# Minibinder design against a peptidoglycan domain protein

The target is a peptidoglycan domain protein.

Target sequence: MANHKELIPKILKWEGGFVWNKNDKGGATNSGVTLTTFRSVYGRNKTVNDLKKMTQEQWEYIFKTRYWDKWNGDSIDNQAIADFVIDWYWHSGIYGIKYPQQILGVEADGIVGKKTLAAINNHPFPEELFKALWERRKKQFDNIIKNNPKQKVFYKGWMNRIQDFKYE

Starting binder sequence: VLTFDESDYVSPDDSRWPARIDLAILAQTGGDEEFLAEAQDIYERLREAEDADDDDAFDRLIERAERAEDELRARRLQ

Modelled complex:
Amino acid sequence: MANHKELIPKILKWEGGFVWNKNDKGGATNSGVTLTTFRSVYGRNKTVNDLKKMTQEQWEYIFKTRYWDKWNGDSIDNQAIADFVIDWYWHSGIYGIKYPQQILGVEADGIVGKKTLAAINNHPFPEELFKALWERRKKQFDNIIKNNPKQKVFYKGWMNRIQDFKYE
Amino acid sequence: VLTFDESDYVSPDDSRWPARIDLAILAQTGGDEEFLAEAQDIYERLREAEDADDDDAFDRLIERAERAEDELRARRLQ
């Protein structure tokens, strides 16, 4: 069964530490967690300085409860597949569930139930499944840039991120 | 009718918007009119809060969306 602690260093590798662009409506971010998300978990009274001082335990709680558990990662047998799809969900929101569901041939409803888990865990060719997932994630990046060319500046970083995930 | 697709996502590295509004996409996919109306109202108010630079209103709306999403997910998993 997959363990969320195996994914954490892979995600943190690609997340810059604390960043605050005062001119950006996105505000402050620490390790991929926005001030908005931090406040939604820990209280609306939290400040930018509280976000800057976010502990690894606080980060892991957000990751576990808002991302890993919504993917039902504890019920996925294959660690490489769990890491990839849950990083996808962390990075791209609901499409990190819906697109894997499309590849698996189950209803792409964005909710990980028994049918989605069975499709992963009983898949006869898990390495080919990983490759198909990887190519679909790349296709999502290509489509984003096609529809919003301003995003081209991020493409190399996106590709470097997903290339770091290996089957096995 | 409010609709979303992958072109409504801004880059994960540069956006506080679409990845946090999963409610609208879930409601749209399932045809849940109650939750879709909630998502539409939230989305409109988020746009207004952003235009007004009202971070407190924005954060409250995100919390409202997350609670509604949790309810929708629980309903569908039973």

All structures and binding effects described here are inferred by computation rather than observed in experiments.

1. E6W is predicted to hurt binding relative to the starting design. Glu6, in the binder's first helix, lies against the target's Tyr95, Tyr99 and Asn143 and hydrogen bonds to them, reaching Tyr95 through its backbone. The tryptophan mutant cannot be placed reliably on the target. A bulky indole is probably a poor substitute for a carboxylate among these polar partners.

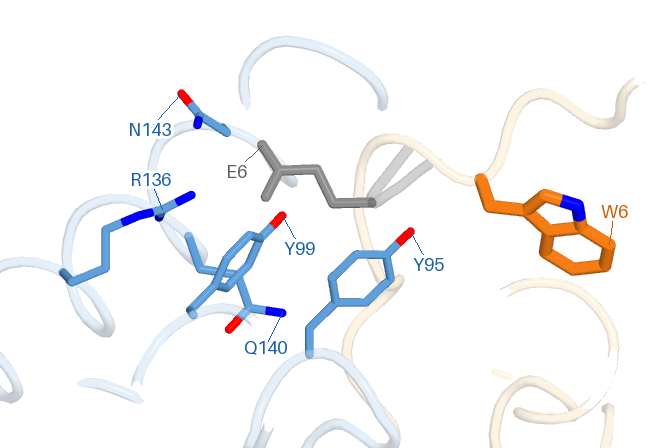
E6W overlaid on the earlier design's pose near Tyr95, Tyr99 and Asn143, with the old side chain in gray, the new one in orange and target residues in blue. Each close-up shows one of several predicted models, with close polar atoms joined by dashes; only those that persist from model to model count as bonds in the text.

2. With R16H, the binder likely ranks alongside the starting design. Arg16 sits in a binder loop and rests against the target's Gly26, a contact that involves no charge pairing. The mutant's position on the target is uncertain, so what histidine touches is unknown. Arg16 stays.

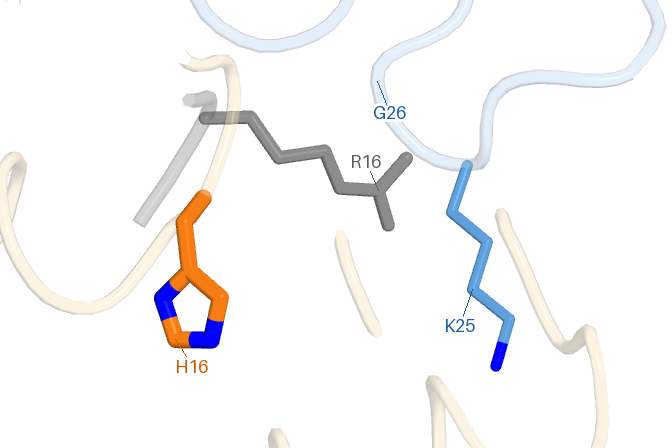
R16H overlaid on the earlier design's pose, beside the target's Lys25 and Gly26.

3. L26Y is expected to be a weaker binder than the starting design. Leu26, in the binder's second helix, fits against the target's Ile94, Gly110 and Ile111. No dependable binding arrangement emerges with tyrosine. Two isoleucines and a glycine make a natural seat for leucine, and a longer, rigid ring with a hydroxyl may not fit there.

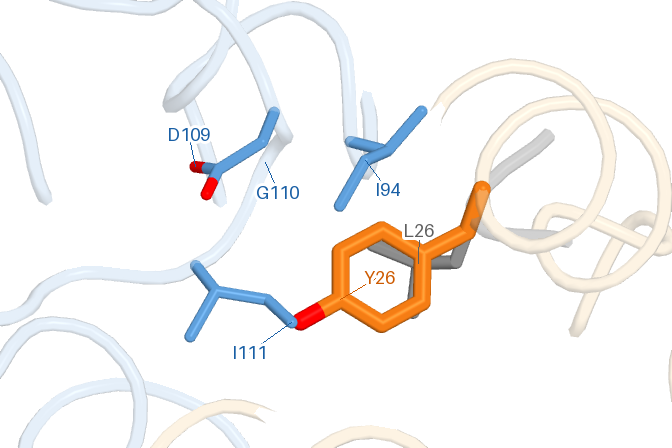
L26Y overlaid on the earlier design's pose, with the target's Ile94, Gly110 and Ile111.

4. The computed consequence of P12T is preserved binding. Pro12, in a binder loop, contacts the target's His91 and Trp158, whereas threonine keeps only His91. The binder's Ser11 also leaves Phe154 and Trp158, while its Val10 picks up Ile144 and Trp158. These gains and losses plausibly cancel, and the replacement is not kept.

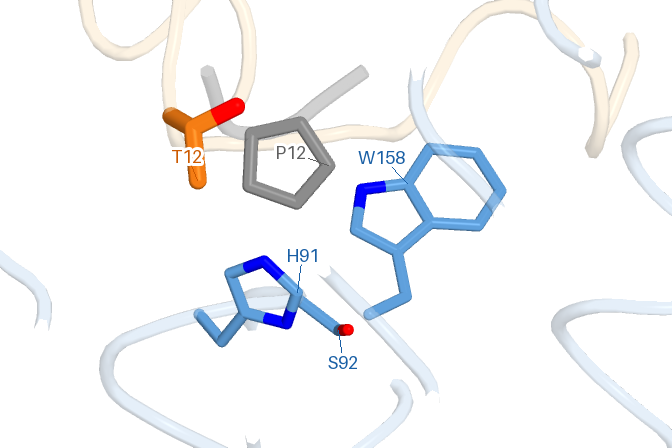
P12T with the target's His91, Ser92 and Trp158.

5. In this model, R76Y appears to leave the binder worse at binding the target. Arg76, in the binder's fourth helix, lies against the target's Ile111, and the tyrosine mutant has no well-defined placement. Arginine can lay its flexible carbon chain on a hydrophobic residue while keeping its charge in water, which an aromatic ring may be unable to imitate.

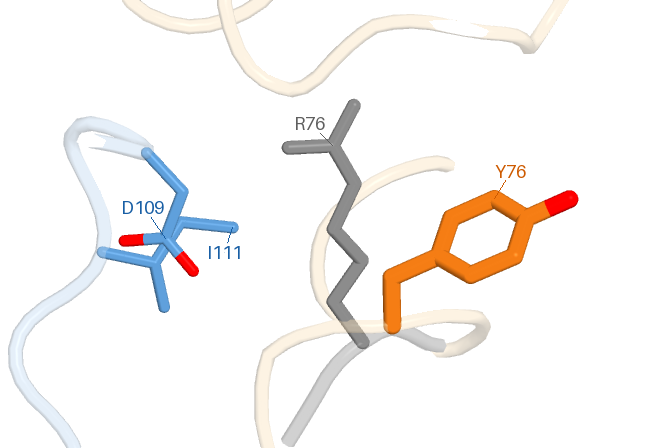
R76Y overlaid on the earlier design's pose, near the target's Asp109 and Ile111.

6. F4D is predicted to hurt binding. Phe4, in the loop at the binder's N terminus, only grazes the target's Tyr95, and the aspartate mutant cannot be positioned with confidence. So small a contact hardly explains the loss. The ring may help organize this end of the binder, or another negative charge may be unwelcome in an already acidic stretch.

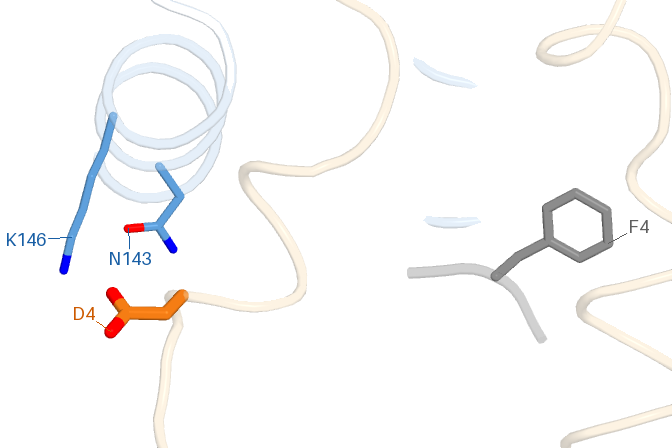
F4D overlaid on the earlier design's pose, near the target's Asn143 and Lys146.

7. With P18R, the binder likely ranks above the starting design. Pro18, in the binder's second helix, has no persistent contact with the target. Arginine reaches just far enough to brush Tyr67 and Tyr89, while the binder's Ser11 loses its contact with Trp158. The new contacts are light, so the gain could reflect either the longer reach or the removal of a proline from a helix. P18R is carried forward, and this mutant becomes the best design so far.

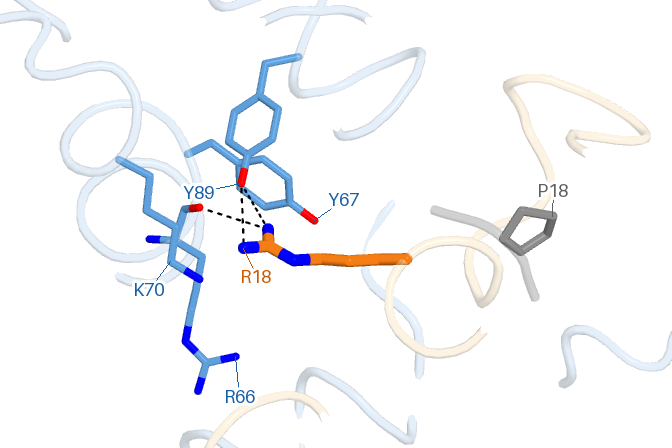
P18R with the old binder overlaid on the new pose, near the target's Arg66, Tyr67, Lys70 and Tyr89.

8. As a variant of the best design so far, R76F is expected to bind more weakly. The binder's Arg76 again starts out against the target's Ile111, and the mutant again lacks a trustworthy placement. Since phenylalanine fares poorly just as tyrosine does, the hydroxyl is unlikely to be the problem. The rigid ring or the lost charge is a better candidate.

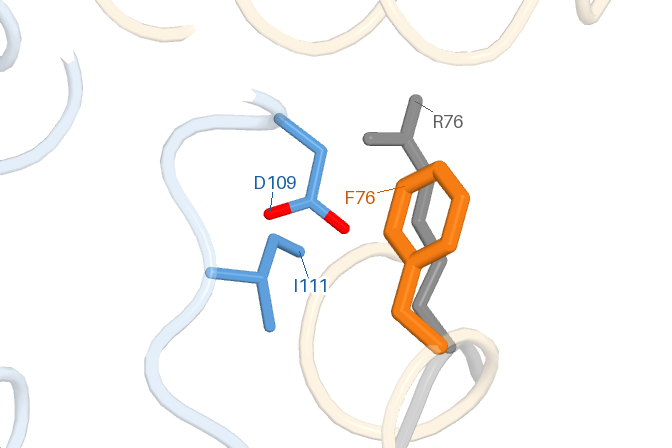
R76F beside the target's Asp109 and Ile111.

9. The modelled consequence of I25L is essentially unchanged binding. Ile25, in the binder's second helix, contacts the target's Ile94, Tyr95 and Lys98. Leucine keeps Ile94 and Tyr95 but lets go of Lys98, and the binder's Arg16 gains a contact with the target's Lys25. Covering the isoleucine and tyrosine with an aliphatic side chain seems to matter more than its exact branching. Ile25 is retained.

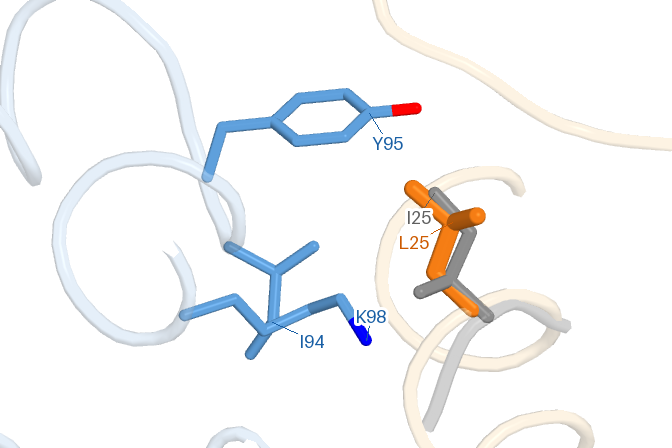
I25L with the target's Ile94, Tyr95 and Lys98.

10. In this model, L26Y appears to leave the binder far worse at binding than the best design so far. The binder's Leu26 still sits against the target's Ile94, Gly110 and Ile111, and tyrosine once more yields no reliable complex. The penalty appears with either proline or arginine at binder position 18, which points to a poor local fit for the ring.

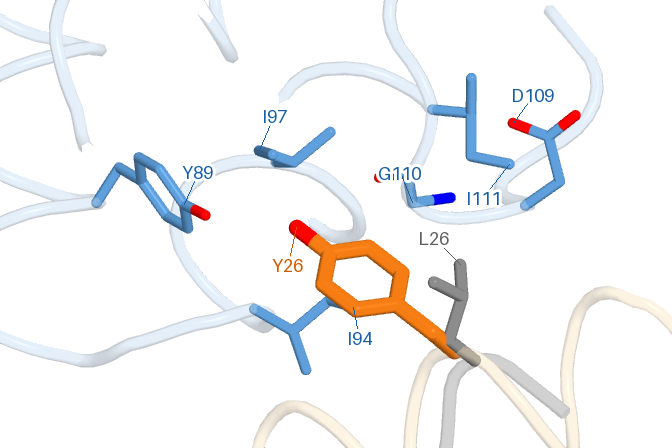
L26Y overlaid on the earlier design's pose, among the target's Tyr89, Ile94, Ile97, Gly110 and Ile111.

11. I25R is predicted to hurt binding severely. The binder's Ile25 lies on the target's Ile94, Tyr95 and Lys98, and with arginine the binding arrangement becomes uncertain. Leucine is tolerated here, so the likely trouble is a long, charged side chain on a hydrophobic patch, with the positive Lys98 close by.

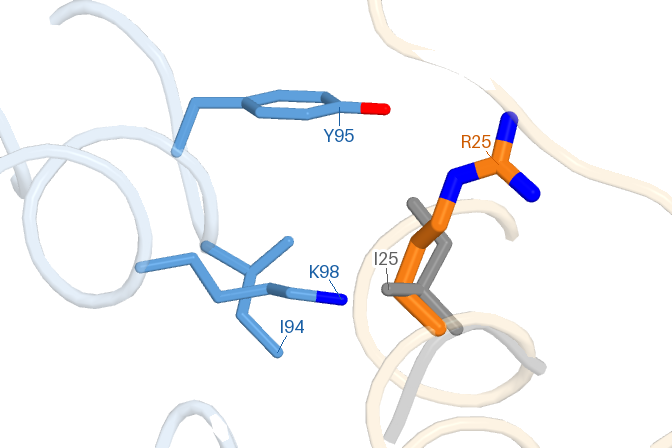
I25R beside the target's Ile94, Tyr95 and Lys98.

12. With L77Y, the binder likely ranks alongside the best design so far. Leu77, at the end of the binder's fourth helix, contacts the target's Ile111. Tyrosine lies on Gly113 instead, and the binder's Gln78 gains a backbone-to-backbone hydrogen bond with the target's Lys114. The end of the chain seems free to trade one contact for another without net benefit, and Leu77 stays.

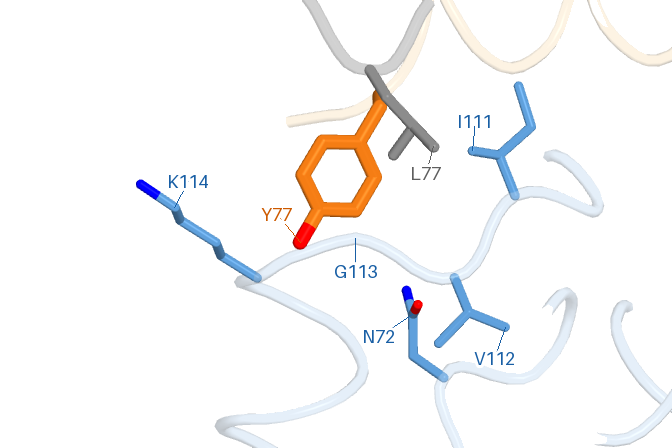
L77Y with the target's Ile111, Val112, Gly113 and Lys114.

13. R20L is expected to be a much stronger binder than the best design so far. Neither arginine nor leucine at this position in the binder's second helix keeps a steady hold on the target, and the differences appear around the first helix instead. The binder's Glu6 and Val10 gain contacts with the target's Ile144, and its Tyr9 settles against Gly93. Meanwhile Glu6 gives up a salt bridge to Arg136 and a hydrogen bond to Asn143, and the binder's Asp5 loses a backbone hydrogen bond to Tyr95. The effect is presumably indirect, with leucine perhaps altering the binder's own packing so that the first helix seats better. R20L joins P18R in the best design so far.

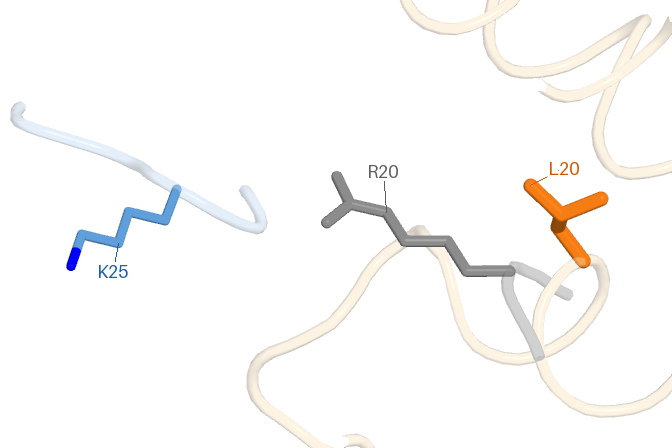
R20L with the target's Lys25.

14. The computed consequence of I62A is preserved binding. Ile62, in the binder's fourth helix, rests on the target's Thr36, which alanine scarcely reaches. Elsewhere, the binder's Arg73 gains a contact with Ile111. Either the packing on Thr36 contributes little or the new contact makes up for it. The replacement is not adopted.

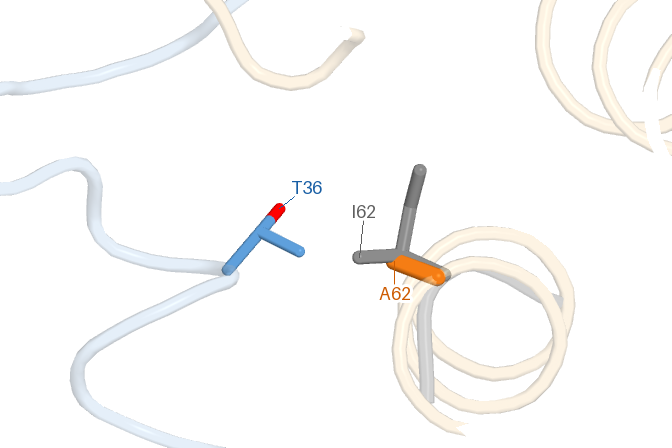
I62A beside the target's Thr36.

15. In this model, S7N appears to leave the binder far worse at binding the target. Ser7, in the binder's first helix, sits against the target's Ile144, whereas asparagine makes only a glancing contact with Asn147. The binder's Glu6 loses Gln140 and Ile144, and its Tyr9 loses Gly93. The second helix gains contacts, with Arg18 on Gly93, Ile25 on Lys98 and Asp22 hydrogen bonding to the backbone of Ile94, but these evidently do not compensate. The larger amide probably unseats the first helix.

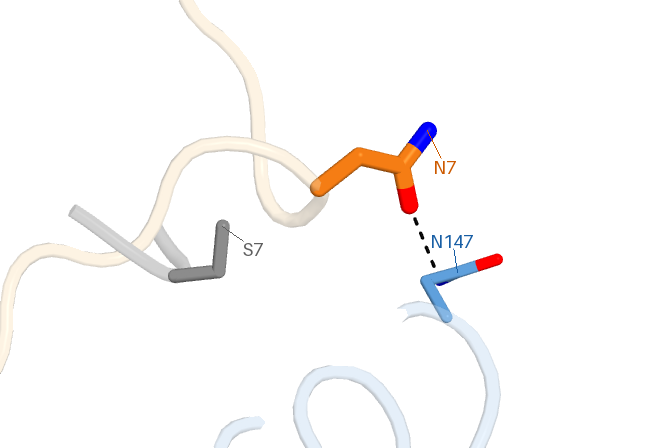
S7N with the old binder overlaid on the new pose, near the target's Asn147.

16. E6W is predicted to hurt binding relative to the best design so far. The binder's Glu6 now lies against the target's Tyr95, Gln140 and Ile144 and hydrogen bonds to Tyr99. Tryptophan keeps only Tyr95, and the binder's Tyr9 comes away from Ser92, Gly93 and Tyr95. The binder's Arg16 gains packing and a hydrogen bond to the backbone at the target's Lys25, and its Asp22 bonds to the backbone of Ile94. As in the starting design, the indole seems a poor substitute, here apparently disturbing neighbouring contacts as well as its own.

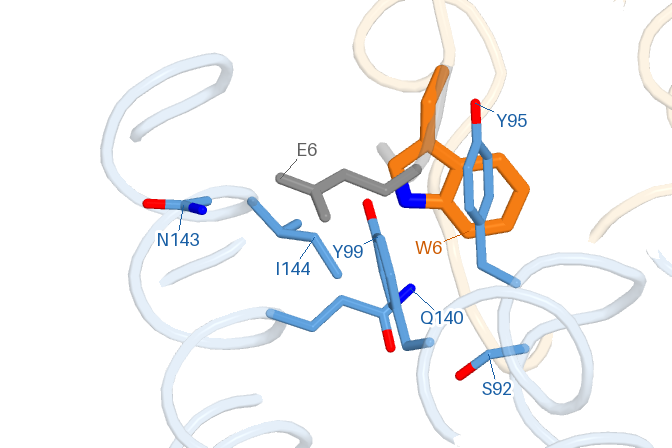
E6W among the target's Ser92, Tyr95, Tyr99, Gln140 and Ile144.

17. With D70A, the binder likely ranks below the best design so far. Asp70, in the binder's fourth helix, forms a salt bridge with the target's Lys70, and alanine has no lasting contact with the target. The binder's Glu50 gains a contact with Lys25 and its Arg73 with Ile111. Losing the charge pair is the simplest explanation, especially as the positive Arg73 also lies close to Lys70.

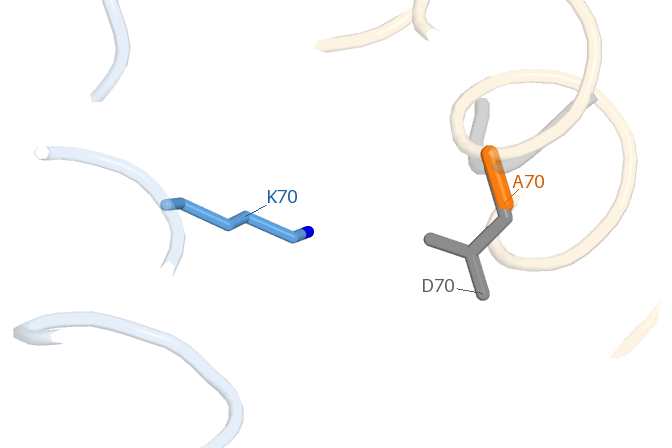
D70A beside the target's Lys70.

18. As a variant of the best design so far, D70M is expected to bind far more weakly. The salt bridge from the binder's Asp70 to the target's Lys70 gives way to a faint touch from methionine, and the binder's Leu26 loses Gly110. The binder's Arg16 and Glu50 gain hydrogen bonds with the target's Lys25, without rescuing the mutant. Both neutral replacements fare poorly, suggesting that the charge matters, and methionine's bulk may add a further disturbance.

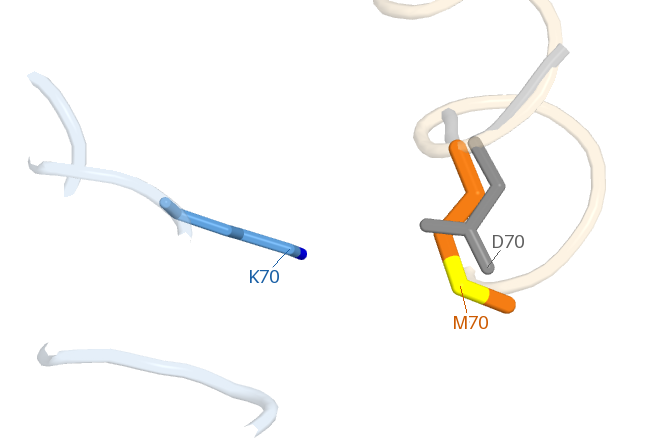
D70M beside the target's Lys70.

The best design overall is P18R+R20L, which is predicted to bind far better than the starting design and has a confidently modelled interface.

Final binder sequence: VLTFDESDYVSPDDSRWRALIDLAILAQTGGDEEFLAEAQDIYERLREAEDADDDDAFDRLIERAERAEDELRARRLQ

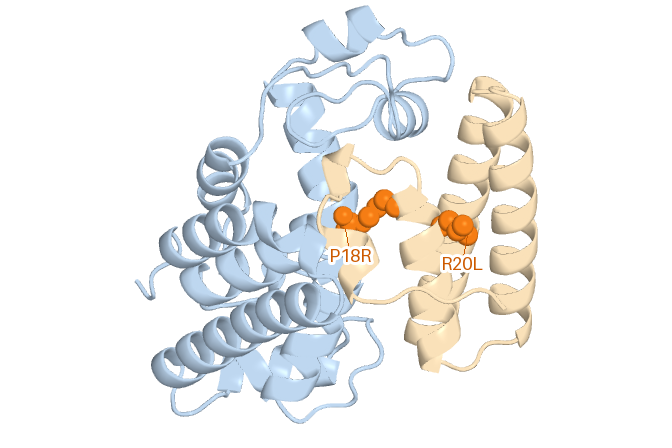
The final complex, with the target in pale blue, the binder in pale orange and the side chains that differ from the start as orange spheres.

The predictions favor a first helix seated closely against the target's Tyr95 and Ile144. They prefer Glu6, which hydrogen bonds to Tyr99, over tryptophan, and the small Ser7 over asparagine. The binder's Tyr9 and Val10 extend this surface to Ser92, Gly93 and Trp158, and Phe4 is better left in place than changed to aspartate.

In the second helix, the predictions favor aliphatic side chains on the target's Ile94, Tyr95 and Ile111: isoleucine or leucine at position 25, and leucine at 26. Arginine at 25 and tyrosine at 26 are to be avoided. Arginine is preferred to proline at 18, and in the final model it lies on the target's Tyr67 and hydrogen bonds to the backbone of Tyr89 and Trp90. Leucine at 20 gives the largest predicted gain, apparently without engaging the target itself.

Along the fourth helix, the modelled interface pairs acidic binder residues with basic target residues: Asp56 and Glu63 with Arg44, Asp59 with Arg39, Glu66 with Arg66, and Glu69 and Asp70 with Lys70. Of these binder residues only Asp70 is tested, and the predictions favor keeping its charge. They also prefer Arg76 to an aromatic ring against Ile111. Binder positions 12, 16, 62 and 77 each tolerate the replacement tried, with no predicted gain.